Q: A single tyrosine sits in this site, which also offers hydrophobic side chains and a pair of arginines on a largely helical surface. The target is an Hpt domain-containing protein from Aliiroseovarius, possibly just one domain of it.

Target sequence: MESTDHTALNDAIISIQAKYLRSLDQHLEHFSNLLTCIDTDQEAAHAIVKIKERAHRIYGLAGTIGLEQLGENAKQVEITAAKLDQATTKSRAQSEELASLVEGLLDYIKDLQHSYLGPSDLLP

Starting minibinder: KKKKIRKKIARAIQLLQAIIAQLKKGGGGSDADEKRIKRLAEKIASLIQKIEEEEDDDDDEEEEEIIEEMDDLIDEIEDFLESIRRRRRRA

A model of the two together, with the target as the first chain:
Amino acid sequence: MESTDHTALNDAIISIQAKYLRSLDQHLEHFSNLLTCIDTDQEAAHAIVKIKERAHRIYGLAGTIGLEQLGENAKQVEITAAKLDQATTKSRAQSEELASLVEGLLDYIKDLQHSYLGPSDLLP
Amino acid sequence: KKKKIRKKIARAIQLLQAIIAQLKKGGGGSDADEKRIKRLAEKIASLIQKIEEEEDDDDDEEEEEIIEEMDDLIDEIEDFLESIRRRRRRA
Repeated sequence: MESTDHTALNDAIISIQAKYLRSLDQHLEHFSNLLTCIDTDQEAAHAIVKIKERAHRIYGLAGTIGLEQLGENAKQVEITAAKLDQATTKSRAQSEELASLVEGLLDYIKDLQHSYLGPSDLLP
Repeated sequence: KKKKIRKKIARAIQLLQAIIAQLKKGGGGSDADEKRIKRLAEKIASLIQKIEEEEDDDDDEEEEEIIEEMDDLIDEIEDFLESIRRRRRRA
């Protein structure tokens, strides 16, 4: 009886986490596209702002849901993008740092999706 | 804009987690409490999906409807938390 109560209560938060992680598929695609835009002088400024905004969206919710490391990874992307957005001259080193952080964030999201959205979530 | 909606989702989740913590402290919830938590979590998850699927947007009227739905949901969760607190004061 008591173990069932704990399982049901924990399942509620886990189900929110899983649904949120599934919703991040569009973020993965958008970040991948934005990474190709960073290398283009005409598109870089816009891409940096969009990366900042999308990372902020993830940071704003991930920690509250209980995905603390996801939130921290997104925060580092947001901070780095904001710093680059404000720079008068955008250095190649800062752009490469941002791209690396975005790649790390995407890899981490994919790892979480694999852990949370196992075949049993997809079958019934 | 969408920042407001995300803050409301975060608020709803924080409140639901507070309810869960209170019920665990009190030795677990009743069957009715668990069903209510499950339904509320499903509503939150559905709203998250709606918001994350919408791009930066097209339709302010649809956003206002989502905000109203979130406000109603937050009110439901706050009422639930208050009812749990009243039960503990009487005990």

What kind of evidence is there?

A: Every structure and outcome here is computed, and none of these binders has been made or assayed. Replacements are always in the binder, and each candidate is built on, and compared with, the best design so far, called the current lead.

Q: What do Arg6Leu, Ile44Val and Ile51Ser do to the starting design?

A: Predicted affinity is about the same. In the first helix, Leu6 removes a positive charge beside the target's Arg57 and also reaches its Leu61. In the second, Val44 still meets target Ile16, and Ser51 only grazes Arg57, as isoleucine does. The starting design remains the current lead.

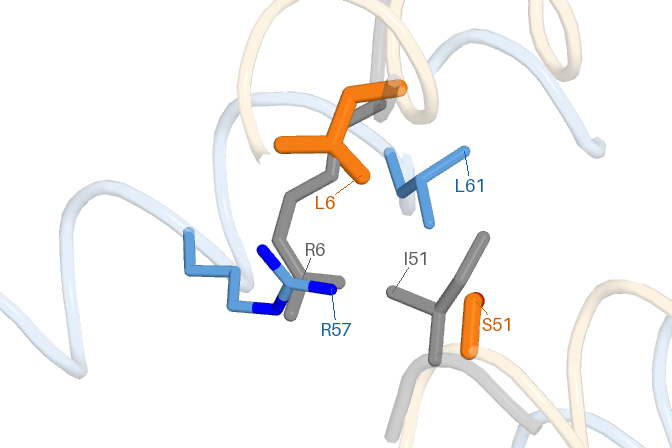
Arg6Leu and Ile51Ser near target Arg57 and Leu61, with old side chains gray, new ones orange and target residues blue. Throughout, dashed lines are the polar contacts of just the one model drawn; the text counts only contacts that most of the models share.

Q: How about Ile9Leu, Ile20Leu and Glu55Thr?

A: The set is predicted to be harmless, and the lead stands. Binder Leu9 adds target Thr64 to its contact with Leu61. However, Leu20 loses the target's Ile13, and Thr55 gives up a salt bridge to its Arg54. Gains and losses may cancel.

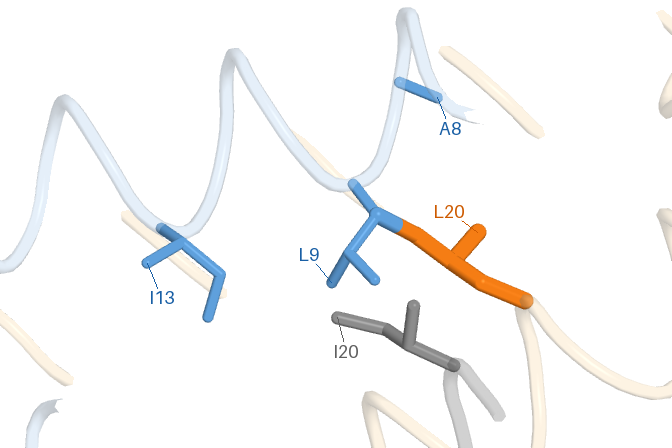
Ile20Leu with target Ala8, Leu9 and Ile13.

Q: And Ala10Val with Lys24Leu?

A: The calculation disfavors this pair, so it is dropped. Binder Ala10 rests against target Thr64, which the bulkier valine only brushes. Leu24 keeps the lysine's contacts with the target's His6 and Leu9 but cannot hydrogen-bond to its Asn10. Either change could be responsible.

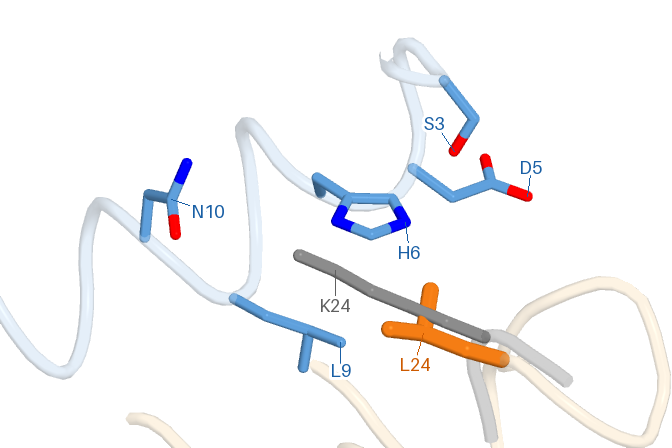
Lys24Leu with target His6, Leu9 and Asn10.

Q: What happens with Lys24Asn and Ile37Tyr?

A: Predicted affinity hardly moves, and neither is kept. The short Asn24 has no lasting contact with the target, while Tyr37, in the second helix, merely skims target Ala8. The lysine's hydrogen bond therefore seems dispensable.

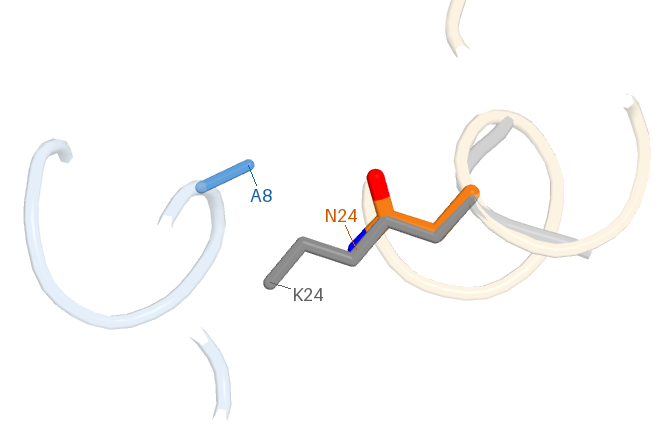
Lys24Asn and target Ala8, with the old binder overlaid on the new pose.

Q: What about Ile9Leu with Asp56Glu?

A: This candidate is predicted to improve binding and becomes the current lead. Binder Leu9 meets target Leu61 just as isoleucine does. Asp56, in the second helix, has no steady partner, but glutamate, one carbon longer, lies against the target's Gln26 and forms salt bridges with its Arg54 and Arg57. Binder Glu55 loses its own bridge to Arg54. The extra reach is the likelier source of the gain, though it is not isolated.

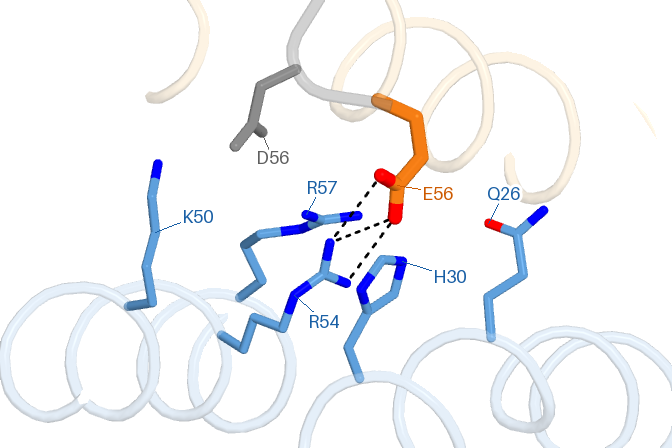
Asp56Glu with target Gln26, Arg54 and Arg57.

Q: How do Leu16Ile and Glu56Gln compare?

A: They underperform in silico and are discarded. Binder position 16 hardly touches the target with either side chain. Gln56 has glutamate's length without its charge, and the salt bridges to target Arg54 and Arg57 disappear. That suggests the negative charge matters here.

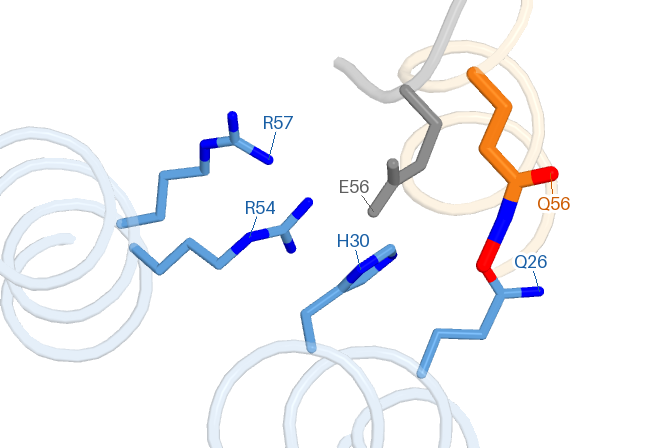
Glu56Gln with target Gln26, Arg54 and Arg57.

Q: What comes of Ala41Leu, Gln49Ala and Glu52Asp, all in the second helix?

A: Predicted affinity is much lower, so the lead is unchanged. Leu41 puts a large side chain where alanine fits against the target's Ala12 and Ile16, and the binder shifts position. Ala49 loses glutamine's hydrogen bond to target Lys19, while Asp52 keeps the links to His27 and Arg57. Crowding at position 41 is plausible, but the effects cannot be separated.

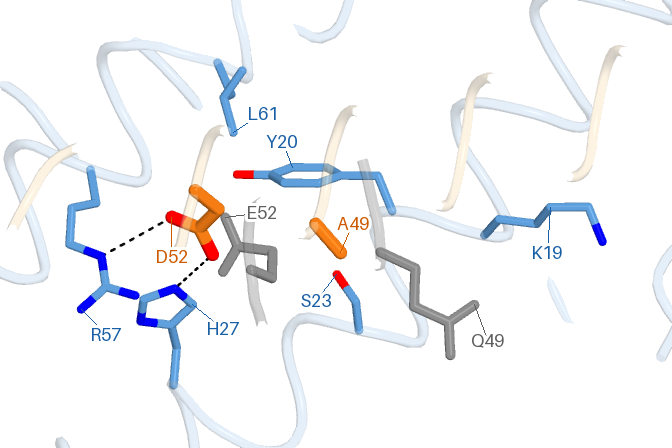
Glu52Asp and Gln49Ala with target Lys19, His27, Arg57 and Leu61.

Q: And Leu9Phe with Ile37Asn?

A: The calculation is indifferent, and neither is adopted. Phe9 spreads beyond the target's Leu61 to its Thr64 and Ile65, while Asn37 stays at the margin of the interface. There seems to be room for a ring at position 9, with no evident reward.

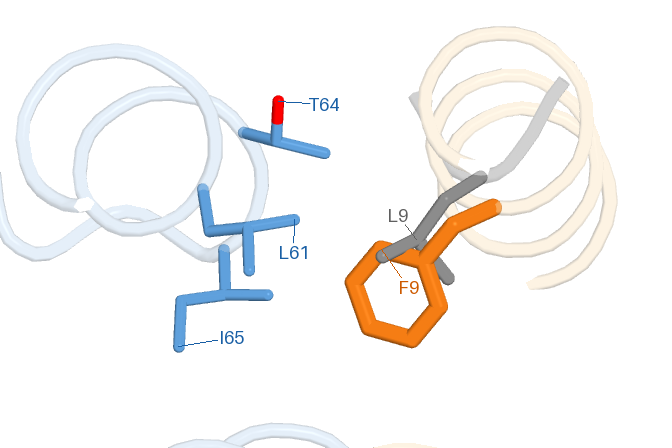
Leu9Phe with target Leu61, Thr64 and Ile65.

Q: How does Ala41Leu fare alongside Ala45Asp?

A: The pair is predicted to be very harmful and is rejected. Leu41 still faces the target's Ala12 and Ile16, and Asp45 its Lys19, but binder Leu23 loses contact with target Leu9, and Lys24 with target His6. Larger side chains may wedge the helices apart, despite the opposite charges of aspartate and lysine. Leu41 is common to this drop and the earlier large one, making it the main suspect.

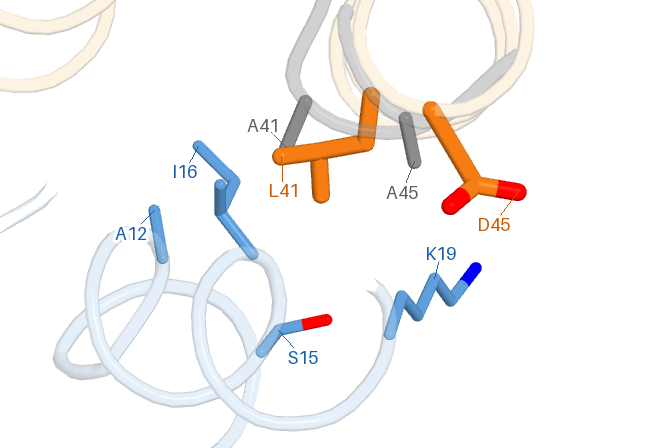
Ala41Leu and Ala45Asp with target Ala12, Ser15, Ile16 and Lys19.

Q: What about Lys24Phe and Glu42Thr?

A: They are strongly disfavored by the calculation and go no further. In the lead, Lys24 lies by the target's His6, Leu9 and Asn10, and Glu42 touches its terminal Pro124. The candidate cannot be placed reliably on the target, so contacts offer no explanation.

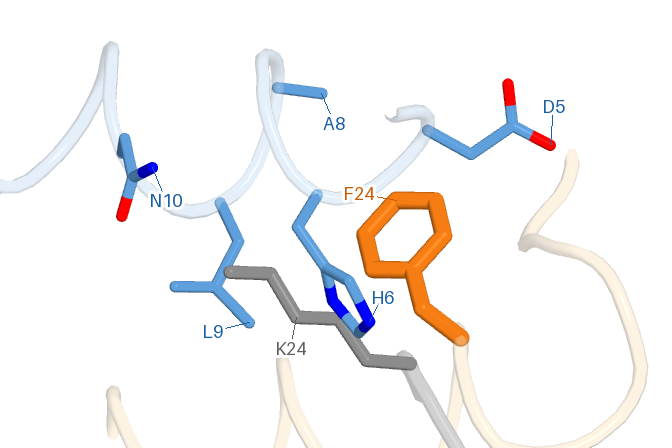
Lys24Phe with target His6, Leu9 and Asn10.

Q: What follows from Ala10Ser and Glu52Tyr?

A: Together they are predicted to impair binding severely, and the lead stays. Ser10 keeps only a faint contact with target Thr64. Tyr52 lies against the target's Tyr20, Ser23 and His27 and hydrogen-bonds to the Arg57 backbone, but loses the salt bridge to Arg57 and the hydrogen bond to His27. A bulky, neutral ring probably suits this polar spot poorly, although serine may contribute.

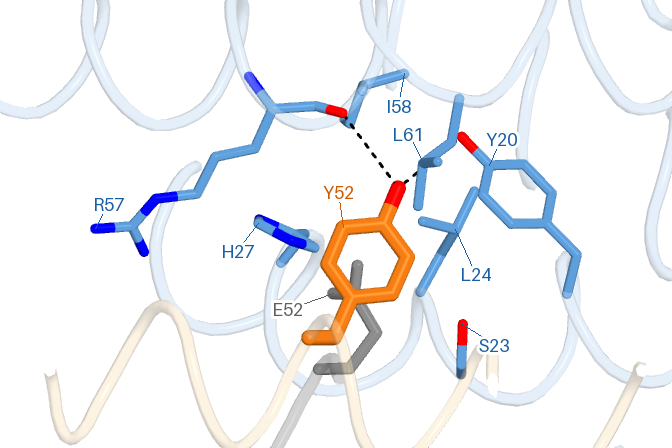
Glu52Tyr with target Tyr20, Ser23, His27 and Arg57.

Q: And Lys24Ile with Glu52Asp?

A: This combination is predicted to be harmless, though it is not carried forward. Ile24 retains the contacts with target His6 and Leu9. Asp52 preserves the bonds to the target's His27 and Arg57, adding a backbone hydrogen bond to Arg57 and contact with Leu61. Either acidic residue seems to serve.

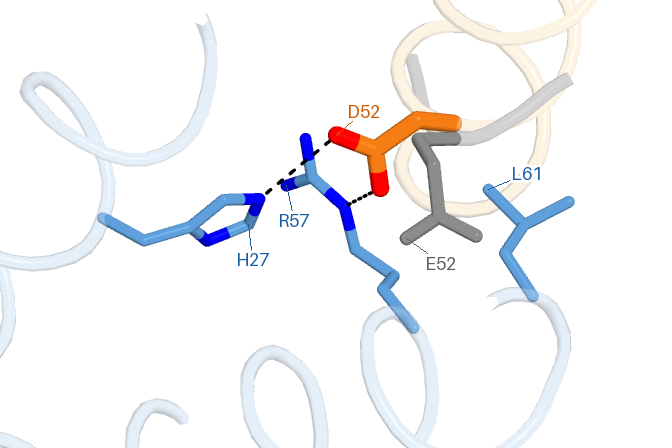
Glu52Asp with target His27, Arg57 and Leu61, the old binder overlaid on the new pose.

Q: What do Arg6Lys and Ile13Phe do in the first helix?

A: Predicted affinity is higher, and this is the new current lead. Lys6 sits against target Gly60, no longer pressing a like charge against Arg57. Phe13 gives up the target's Thr64 but spans its Ile13, Ile16 and Ile65, a hydrophobic patch well suited to a broad ring. Both changes could help, though the earlier candidate that removes the charge at position 6 shows no gain.

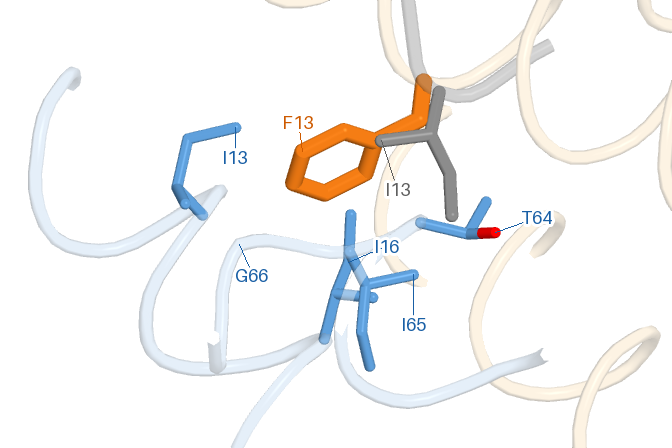
Ile13Phe with target Ile13, Ile16, Thr64 and Ile65.

Q: How about Lys6Ile, Glu55Gln and Asp57Thr?

A: The trio outperforms the current lead in silico and takes its place. Ile6 trades contact with target Gly60 for a hydrophobic one with Leu61. Gln55 stays against the target's Arg57, with a hydrogen bond replacing the salt bridge. Binder position 57 has no steady target contact before or after. The nonpolar pairing at position 6 is a plausible cause, but the credit cannot be divided.

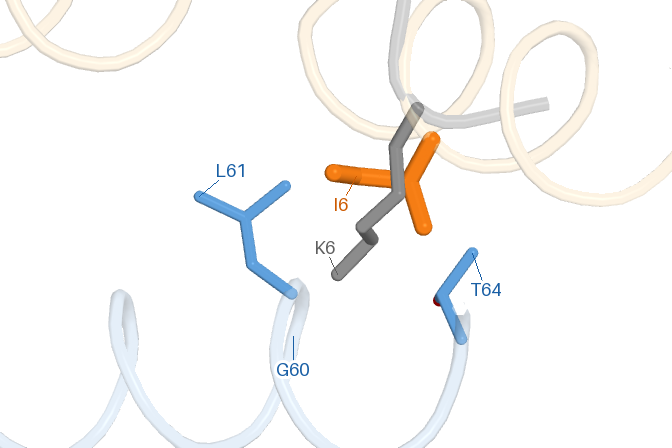
Lys6Ile with target Gly60, Leu61 and Thr64.

Q: What about Lys7Arg with Glu52Asp?

A: Predicted affinity is essentially unchanged, as is the lead. Neither residue at position 7 engages the target. Asp52 keeps target His27 and Leu61 and gains bonds to Arg57, but binder Gln49 loses target Lys19 and Ile51 loses Leu61, perhaps offsetting that gain.

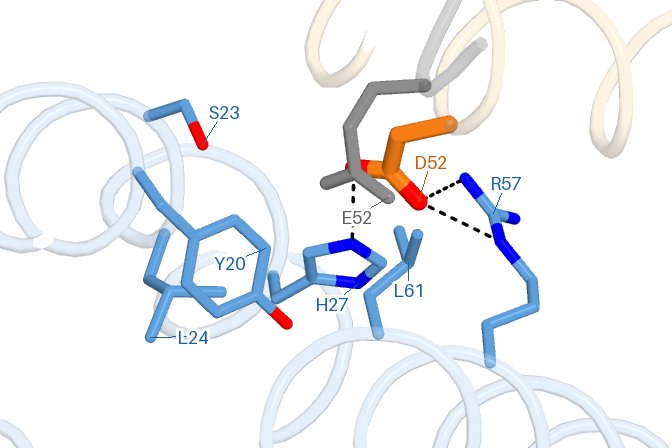
Glu52Asp with target His27, Arg57 and Leu61.

Q: And Ile37Val with Glu42Asp?

A: The calculation shows no preference, so both are left out. Val37 settles against target Leu9, which isoleucine only skims, while position 42 has no lasting contact either way. This edge of the interface appears tolerant.

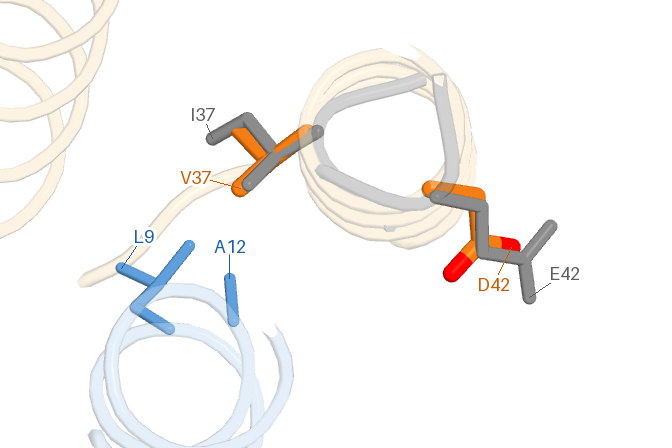
Ile37Val and Glu42Asp with target Leu9 and Ala12.

Q: What if Ile37Val comes with Ile48Thr?

A: That pairing is predicted to be harmful and is set aside. Val37 again meets target Leu9. Ile48 touches the target's Tyr20 and Ile65, whereas the smaller, more polar threonine holds only Tyr20. Binder Gln49 and Gln55 also lose their hydrogen bonds to the target. Since Val37 is tolerated in the previous candidate, Thr48 is the likely cause.

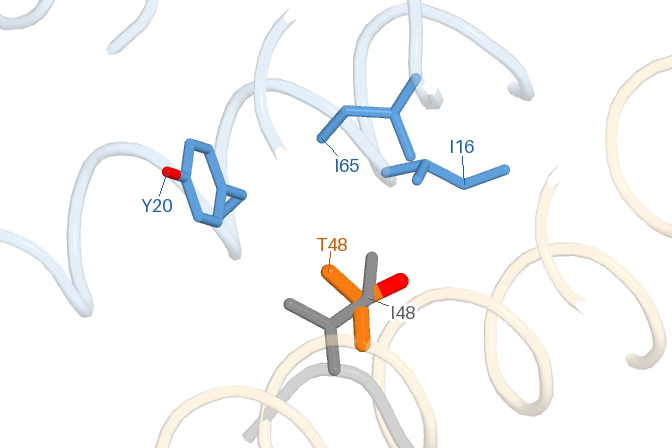
Ile48Thr with target Ile16, Tyr20 and Ile65.

Q: How do Ile48Thr, Glu54Ala and Arg88Ile fare?

A: They are predicted to impair binding, and the lead holds. Binder positions 54 and 88, the latter in the third helix, have no steady target contact. Thr48 again loses target Ile65, and the same glutamine hydrogen bonds go, which supports a role for the larger hydrophobic side chain.

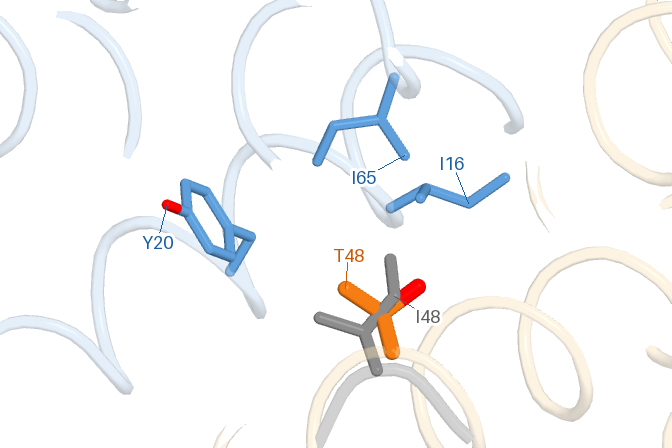
Ile48Thr beside target Ile16, Tyr20 and Ile65.

Q: And Ile48Thr with Glu52Asp and Glu64Arg?

A: Predicted affinity is about level with the current lead, which is retained. Thr48 still misses target Ile65, and binder Arg64 makes no lasting contact. Asp52 adds a salt bridge and a backbone hydrogen bond to the target's Arg57. These may compensate for the threonine, although Asp52 brings no net gain in other candidates.

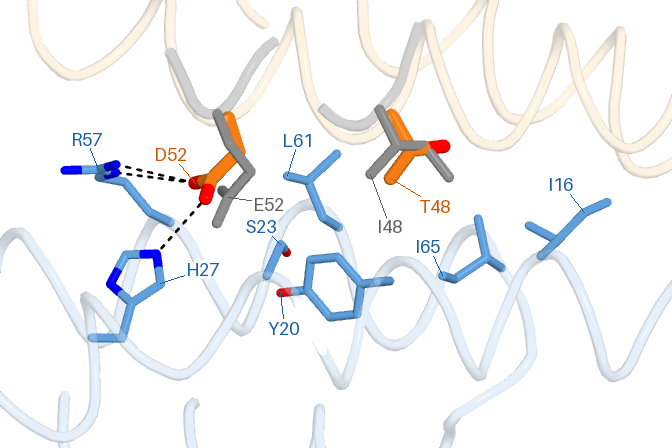
Glu52Asp and Ile48Thr with target Tyr20, His27, Arg57, Leu61 and Ile65.

Q: Which design is best overall?

A: The one combining Arg6Ile, Ile9Leu, Ile13Phe, Glu55Gln, Asp56Glu and Asp57Thr. Its predicted affinity is much higher than the starting design's, and its interface is modelled with confidence.

Final sequence: KKKKIIKKLARAFQLLQAIIAQLKKGGGGSDADEKRIKRLAEKIASLIQKIEEEQETDDDEEEEEIIEEMDDLIDEIEDFLESIRRRRRRA

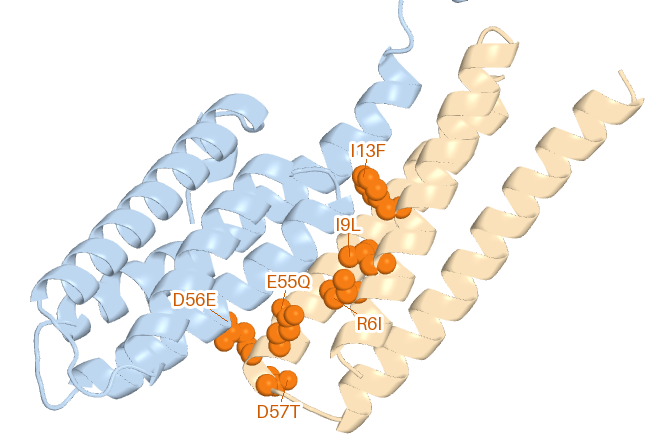
The whole final complex, with the target pale blue, the binder pale orange and side chains that differ from the start as orange spheres.

Q: What does this target want from a binder?

A: The predictions favor hydrophobic coverage beside a well-placed negative charge. On the binder's first helix, that means isoleucine at 6 against target Leu61, leucine at 9 by Thr64 and phenylalanine at 13 across the target's isoleucine patch. Ile20 and Leu23 cover target Leu9. On the second helix, Ile48 meets the target's Tyr20 and Ile65, an acidic residue at 52 bonds to its His27, and Glu56 reaches its Arg54 and Arg57, while position 55 can be neutral.

The calculation also favors keeping alanine at binder positions 10, 41 and 45, where the helices come close. Positions 24 and 37 accept several side chains, though the candidate with phenylalanine at 24 fares very poorly. The changes to avoid are bulk at 41, tyrosine at 52, loss of charge at 56 and, in most settings, threonine at 48, with each preference inferred from replacements made in combination.